# Minibinder substitutions against a Streptomyces VapC family toxin

A phenylalanine on a helix, with acidic residues nearby, marked the binding site on the target, a Streptomyces VapC family toxin from a type II toxin-antitoxin system. The binder was a 63-residue miniprotein that met it with two helices.

Target sequence: MRVLLDHTCIRALAEGDDFLNGLYVEASYGHAEIVIPALSATVADRDKPGAGADILGRRFTTVADFTHAHALVAGSWRQADWRILHPAAALIVARQTGDDAALLSLDTDLYAGTGVSPLNPMSS

Starting binder: DDEEEDEDREERELRRELLRRVLEAMRILARNGGGSDEEAQKEFQRAVKEFQELFRRRRRRLR

Here is the predicted structure of the unmutated complex.
């Protein structure tokens, strides 16, 4: 299963979140695949300098490019926040190709209007 | 020490089982474009919390 992280999760991982760092450890054993949308790393770095560079330098993640397929999907959203365009589009495109994928976010309200419902591991 | 290695292996196996529960809940919630399944939402939150607690204890032990 592929687990996409947006900028909120990238920042939380850099800040030491137990769940996200535990997930990263399990990815190092091959039990999960963590996917980083490249533009989400950009957003994370602008929010917390170094957080994006940190995730992009890690060995046990897959960095996903922003493709023209992603651009076509994201271009259909009139009111979507720019910070979430890449992860939301990446999830939709991955599912269109039959991939078993989920998106994590600590701020799921950002995805209103995209048709994407990320999962918040911190909602209690 | 053989006992310490057995305990580490047992902890890793428990961590993997909790991860499987997390990932399965994610698959259920991702199915049909969203997480409207109340039971799967509860299981997701429970499994995440149990996984966090196990990882927090491992970090404390290794420090």
């Amino acid at each position: 299963m592929r687990v996409l992280l947006d900028h909120t999760c990238i920042r939380a991982l850099a800040e030491g979140d137990d769940f996200l760092n535990g997930l990263y450890v399990e990815a190092s054993y091959g039990h999960a695949e963590i996917v980083i949308p490249a533009l989400s790393a950009t957003v994370a770095d602008r929010d917390k300098p170094g957080a994006g560079a940190d995730i992009l330098g890690r060995r046990f993640t897959t960095v996903a490019d922003f493709t023209h397929a992603h651009a076509l999907v994201a271009g259909s959203w009139r009111q979507a926040d720019w910070r979430i365009l890449h992860p939301a589009a990446a999830l939709i495109v991955a599912r269109q190709t039959g991939d078993d994928a989920a998106l994590l976010s600590l701020d799921t309200d950002l995805y209103a209007g995209t048709g994407v419902s990320p999962l918040n591991p911190m909602s209690s | 020490d053989d006992e310490e290695e057995d305990e580490d292996r047992e902890e890793r196996e428990l961590r993997r089982e909790l991860l499987r529960r997390v990932l399965e809940a994610m698959r259920i919630l991702a199915r049909n474009g969203g997480g409207s399944d109340e039971e799967a939402q509860k299981e997701f939150q429970r499994a995440v919390k149990e996984f966090q607690e196990l990882f927090r204890r491992r970090r404390r032990r290794l420090r």

All structures and binding changes here were computed, not measured. The phenylalanine was target F19. Every substitution was made in the binder, and each design was built on and compared with the current lead, initially the starting binder.

Design 1. R16D, Q52R and R56V replaced residues that touched target H31, D18/F19 and D18, respectively. The variant was predicted to bind about as well as the current lead and was not kept. Binder D16 sat near the like charge of target E26 and V56 made no steady contact, but a salt bridge from R52 to target D17 may have compensated.

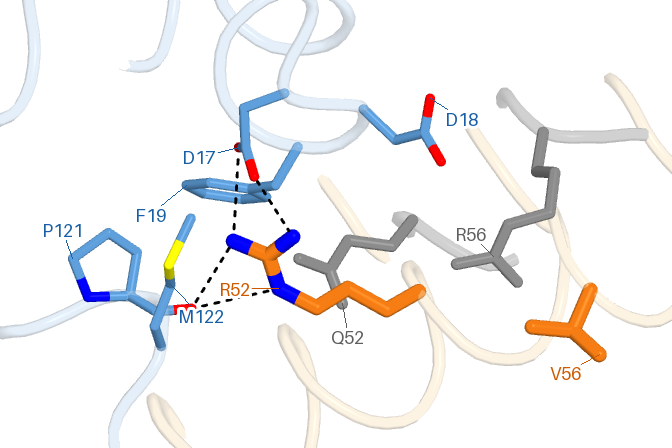
Q52R and R56V near target D17, D18 and P121, with old side chains gray, new ones orange and target residues blue. Each close-up shows one of several predicted models, with close polar atoms joined by dashes; the text goes by what most predictions agree on, which may be fewer bonds.

Design 2. R16K, R27L and F44Y changed a hydrogen-bond partner of target H31, a salt-bridge partner of target D100 and a ring lying on target L119, N120 and P121. This form was predicted to grip far less tightly. No reliable pose emerged, leaving the cause unclear.

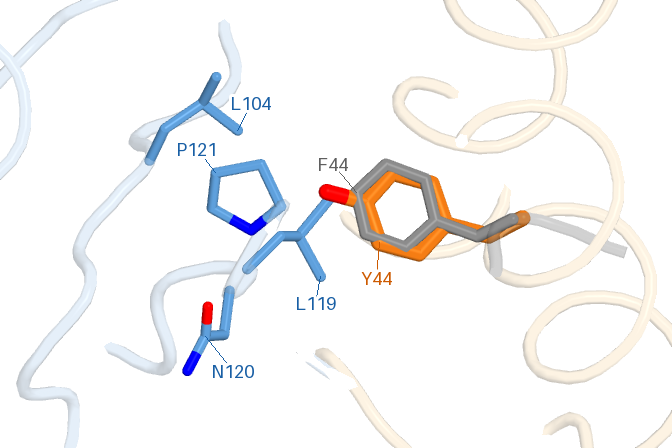
F44Y beside target L104, L119, N120 and P121.

Design 3. R16K again changed the partner of target H31, while V48L enlarged a side chain resting on target F19 and P121. Carrying both, the binder was expected to attach far less firmly. It could not be placed with confidence. Leucine may have crowded the interface, though its effect was not separated from the lysine's.

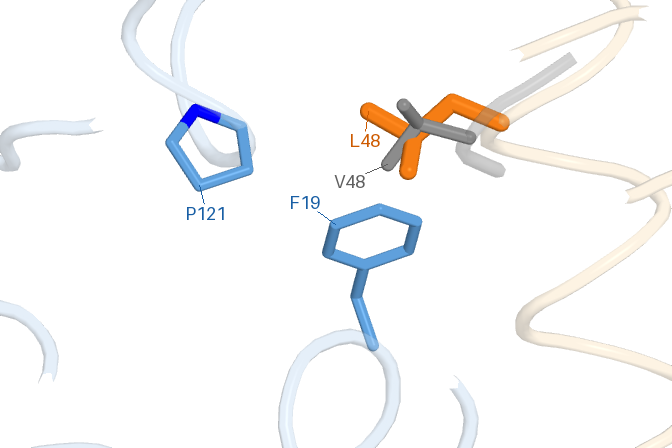
V48L beside target F19 and P121.

Design 4. M26G removed a side chain lying against target M1, A102, L104 and L119, and F55N replaced a ring on target N21, G22 and V25. The computed verdict was much worse binding. The bound arrangement was uncertain, plausibly because both helices had lost nonpolar surface.

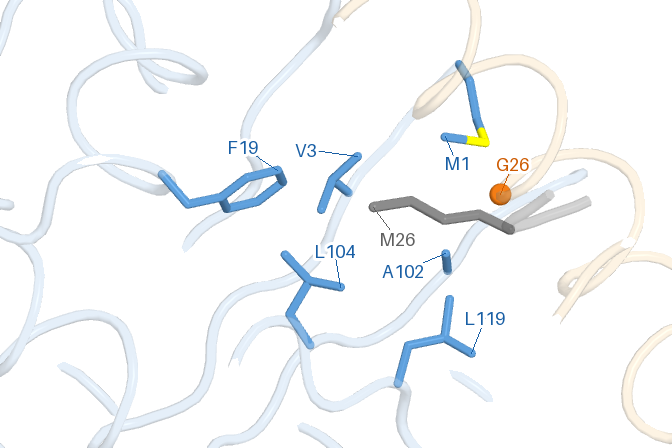
M26G among target M1, A102, L104 and L119.

Design 5. V22A and V48A shortened two valines touching target F19, and Q52Y replaced a glutamine on target D18 and F19. The variant behaved as an improved binder in the prediction and became the current lead. Both alanines still touched target F19, while binder Y52 hydrogen-bonded to target D17 and lay against F19, P121 and M122. Binder L19 also gained packing, although R15 lost its salt bridge. The smaller residues may have let the helices settle around the target's ring as tyrosine extended the interface.

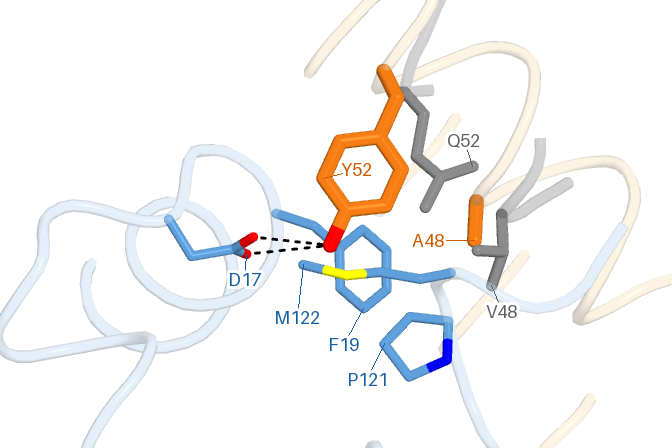
Q52Y and V48A near target D17, F19, P121 and M122, with the old binder laid onto the new pose.

Design 6. Q45Y replaced a glutamine hydrogen-bonded to the backbone of target N120, and A48L enlarged the alanine on target F19 and P121. The modelled grip of this form was far weaker. Both new residues kept those contacts, but binder F44 came away from target F19, L104 and P121. Leucine probably displaced this neighbouring ring, consistent with design 3.

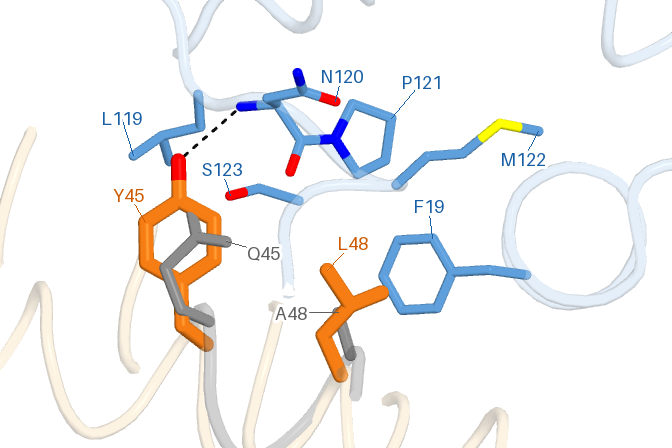
A48L and Q45Y near target F19, N120 and P121.

Design 7. L23I altered a side chain against target L23, E26 and A32, and F51V shrank one on target D18 and F19. With these, the binder was predicted to attach more firmly, and it became the current lead. Binder I23 additionally reached target M1 and H31, V51 stayed on target F19, and binder Y52 gained target D18. Isoleucine's branching may have fitted better, or the smaller valine may have eased crowding.

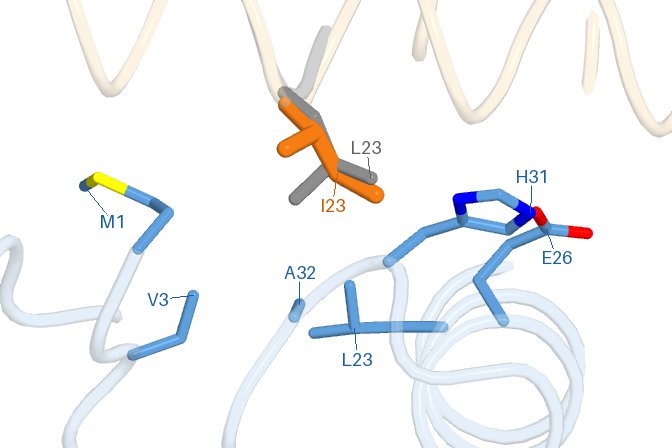
L23I among target M1, L23, E26, H31 and A32.

Design 8. R16L and R27E replaced arginines then salt-bridged to target E26 and D100, and A48G removed the methyl on target F19 and P121. Predicted binding worsened greatly. Both bridges vanished, and binder G48 only grazed the target. Lost packing and a new negative charge near target D100 probably both contributed.

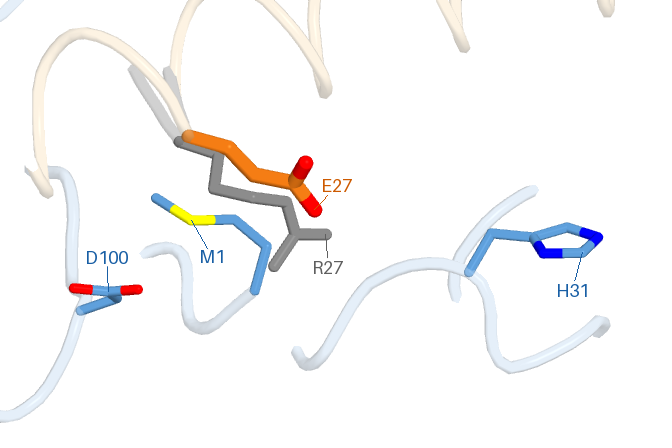
R27E near target M1, H31 and D100.

Design 9. R27V replaced the arginine paired with target D100, and Y52R the ring spanning target D17, D18, F19, P121 and M122. The variant was modelled as a compromised binder. Binder V27 kept only target M1, while R52 reached target M122 and the P121 backbone but left F19. Losing the broad aromatic contact was a likely cost.

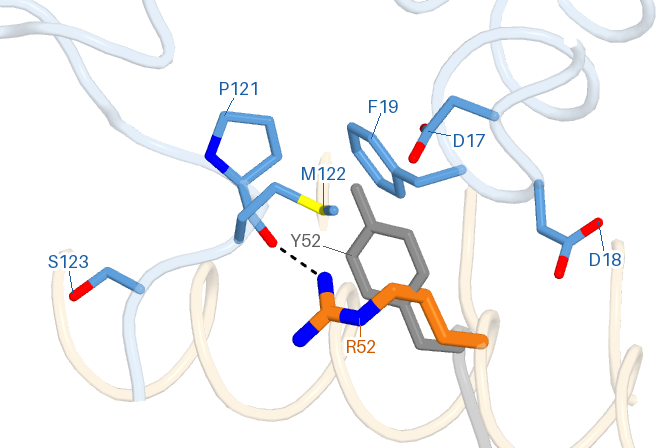
Y52R near target D17, F19, P121 and M122.

Design 10. R16H changed the partner of target E26, A30E an alanine on target D100 and A101, and A48F the alanine on target F19 and P121. This form was expected to hold far less tightly. It had no dependable pose, so repulsion from target D100 and crowding at target F19 remained only plausible explanations.

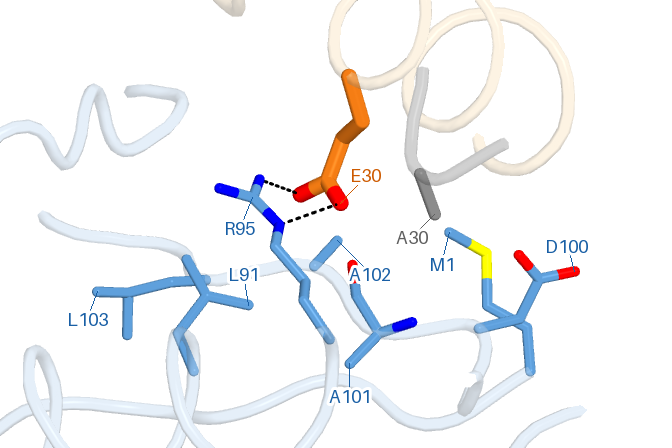
A30E near target R95, D100 and A101.

Design 11. R27A shortened the arginine on target M1 and D100, and Q45H replaced the glutamine on target N120 and S123. Carrying these, the binder was predicted to attach about as firmly, and the current lead stayed. Binder H45 reproduced the glutamine's contacts and A27 still touched target M1, suggesting that the lost salt bridge was dispensable or its loss offset.

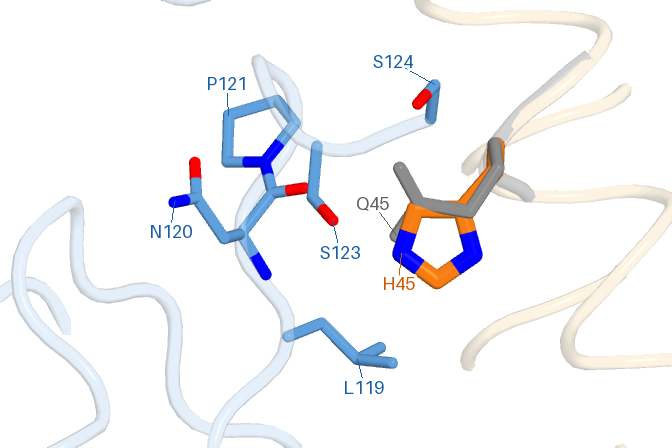
Q45H near target N120 and S123.

Design 12. L29Y enlarged a residue on target L119, and R31Q neutralised an arginine salt-bridged to target D100. The computed verdict was steady binding, and neither was kept. Binder Y29 added a hydrogen bond to the target S117 backbone, and Q31 hydrogen-bonded to target D100. These gains may have balanced losing the bridge and the bond from binder Q45 to target N120.

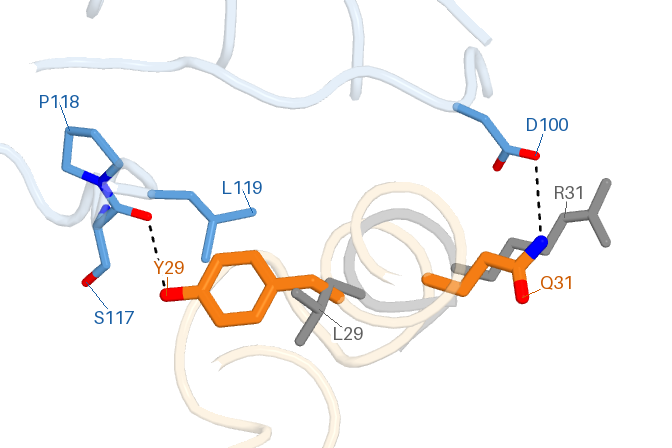
L29Y and R31Q near target D100, S117 and L119.

Design 13. A22Y and V51I enlarged two residues on target F19, and F55L replaced a ring on target D18. The variant was predicted to be a severely compromised binder. No trustworthy complex emerged, but tyrosine may have been too large for the space beside target F19.

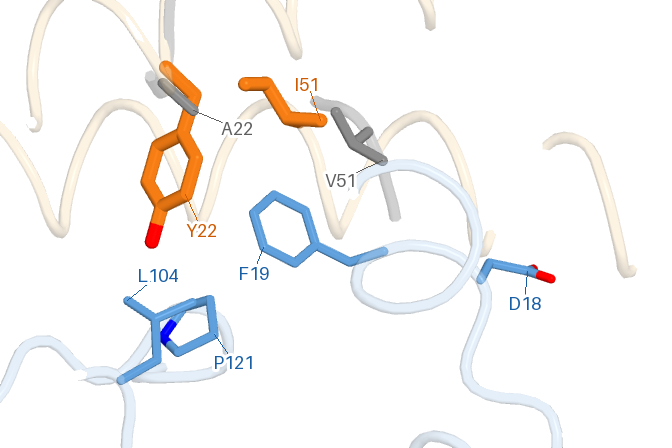
A22Y and V51I near target D18, F19 and L104.

Design 14. L19E and I23E put acids in place of two nonpolar residues that both touched target L23 and E26, among others. This form's computed grip was far looser. The binder shifted, its E19 scarcely reached the target, and its E23 lay near the like charge of target E26. Repulsion and lost hydrophobic packing were the likely causes.

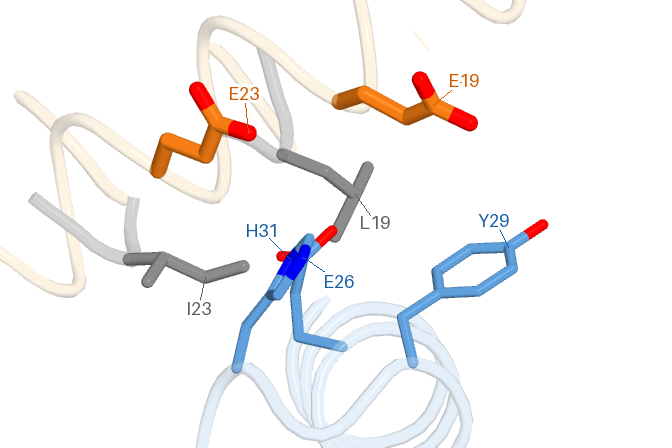
I23E and L19E near target E26, Y29 and H31, with the old binder laid onto the new pose.

Design 15. A22F and A30L enlarged alanines on target F19 and D100/A101, and Q41L replaced a glutamine that brushed target L119. With all three, the binder was expected to attach much less firmly. Its placement was unresolved, though a ring at binder position 22 was again a suspect.

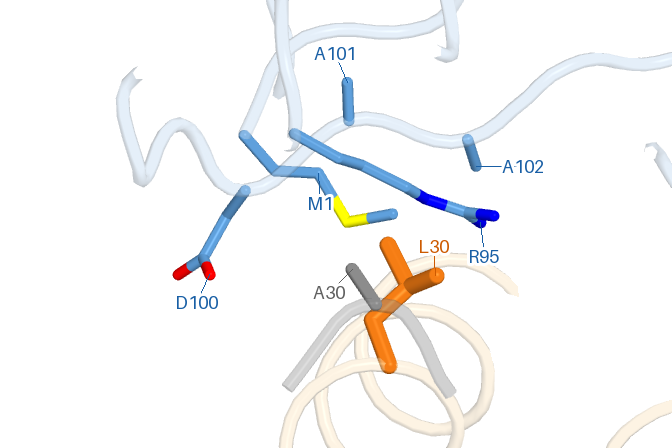
A30L near target R95, D100 and A101.

Design 16. I23K, R27V and F55K changed residues on the patch around target L23, on target M1/D100 and on target D18, respectively. The predicted verdict was worse binding. Binder K23 formed a salt bridge with target E26 but lacked isoleucine's packing against target M1 and A32, and binder R59 lost its bridge to target D18. The new charge pair apparently did not repay these losses.

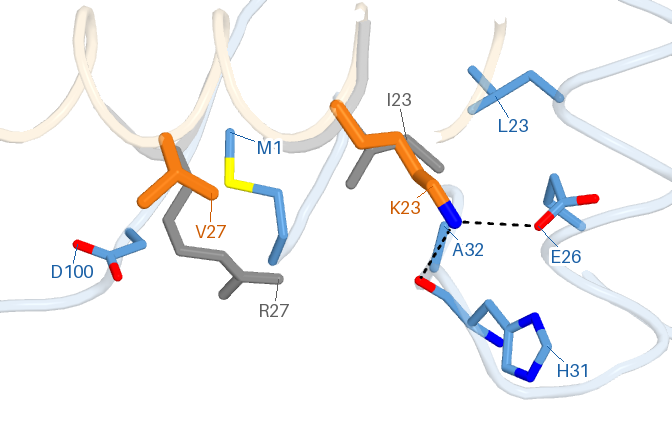
I23K and R27V near target M1, E26, H31 and D100.

Design 17. E11L replaced a glutamate with no steady target contact, and Q45H the glutamine on target N120 and S123. The variant was modelled as an improved binder and became the current lead. Binder L11 still had no steady partner and H45 matched the glutamine's contacts, so neither directly explained the gain. Elsewhere, binder R15 gained a hydrogen bond to the target D18 backbone and binder R16 reached target Y29, perhaps reflecting a small adjustment of the first helix.

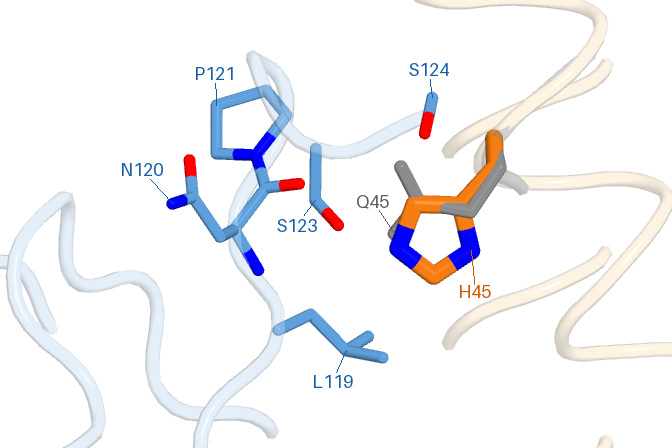
Q45H beside target N120, P121 and S123.

Design 17 was the best overall and was predicted to bind far better than the starting binder. It carried E11L, V22A, L23I, Q45H, V48A, F51V and Q52Y.

Final binder: DDEEEDEDRELRELRRELLRRAIEAMRILARNGGGSDEEAQKEFHRAAKEVYELFRRRRRRLR

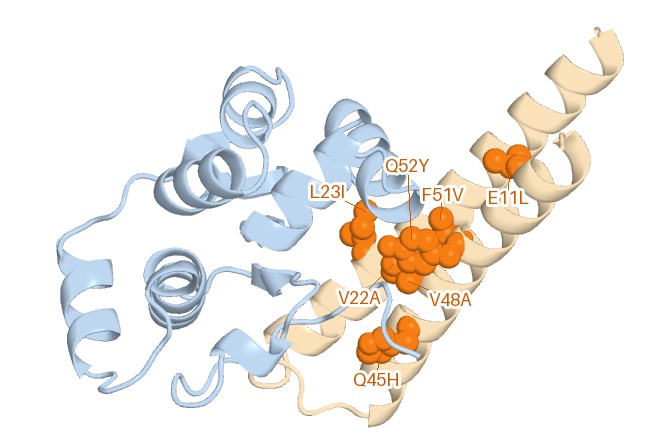
The final complex, with the target pale blue, the binder pale orange and side chains that differ from the start as orange spheres.

The predictions favored a close nonpolar fit around target F19, although substitutions always came in groups and individual preferences were inferred. On the binder, that meant alanine at 22 and 48, aliphatic residues at 19 and 51, phenylalanine at 44, and a tyrosine at 52 that could both pack and hydrogen-bond to target D17. Binder I23 and M26 extended the nonpolar face toward target M1, A32 and A102. Around it, binder arginines paired with target D18, E26 and D100, and either glutamine or histidine at binder position 45 bonded to the target N120 backbone.

Predicted binding was poorer in designs with rings at binder position 22, with leucine, phenylalanine or glycine at 48, with larger residues at 30, with glycine at 26, or with charges at 19 or 23. Some peripheral salt bridges could be traded away with little net change, so the predictions favored protecting the nonpolar centre first.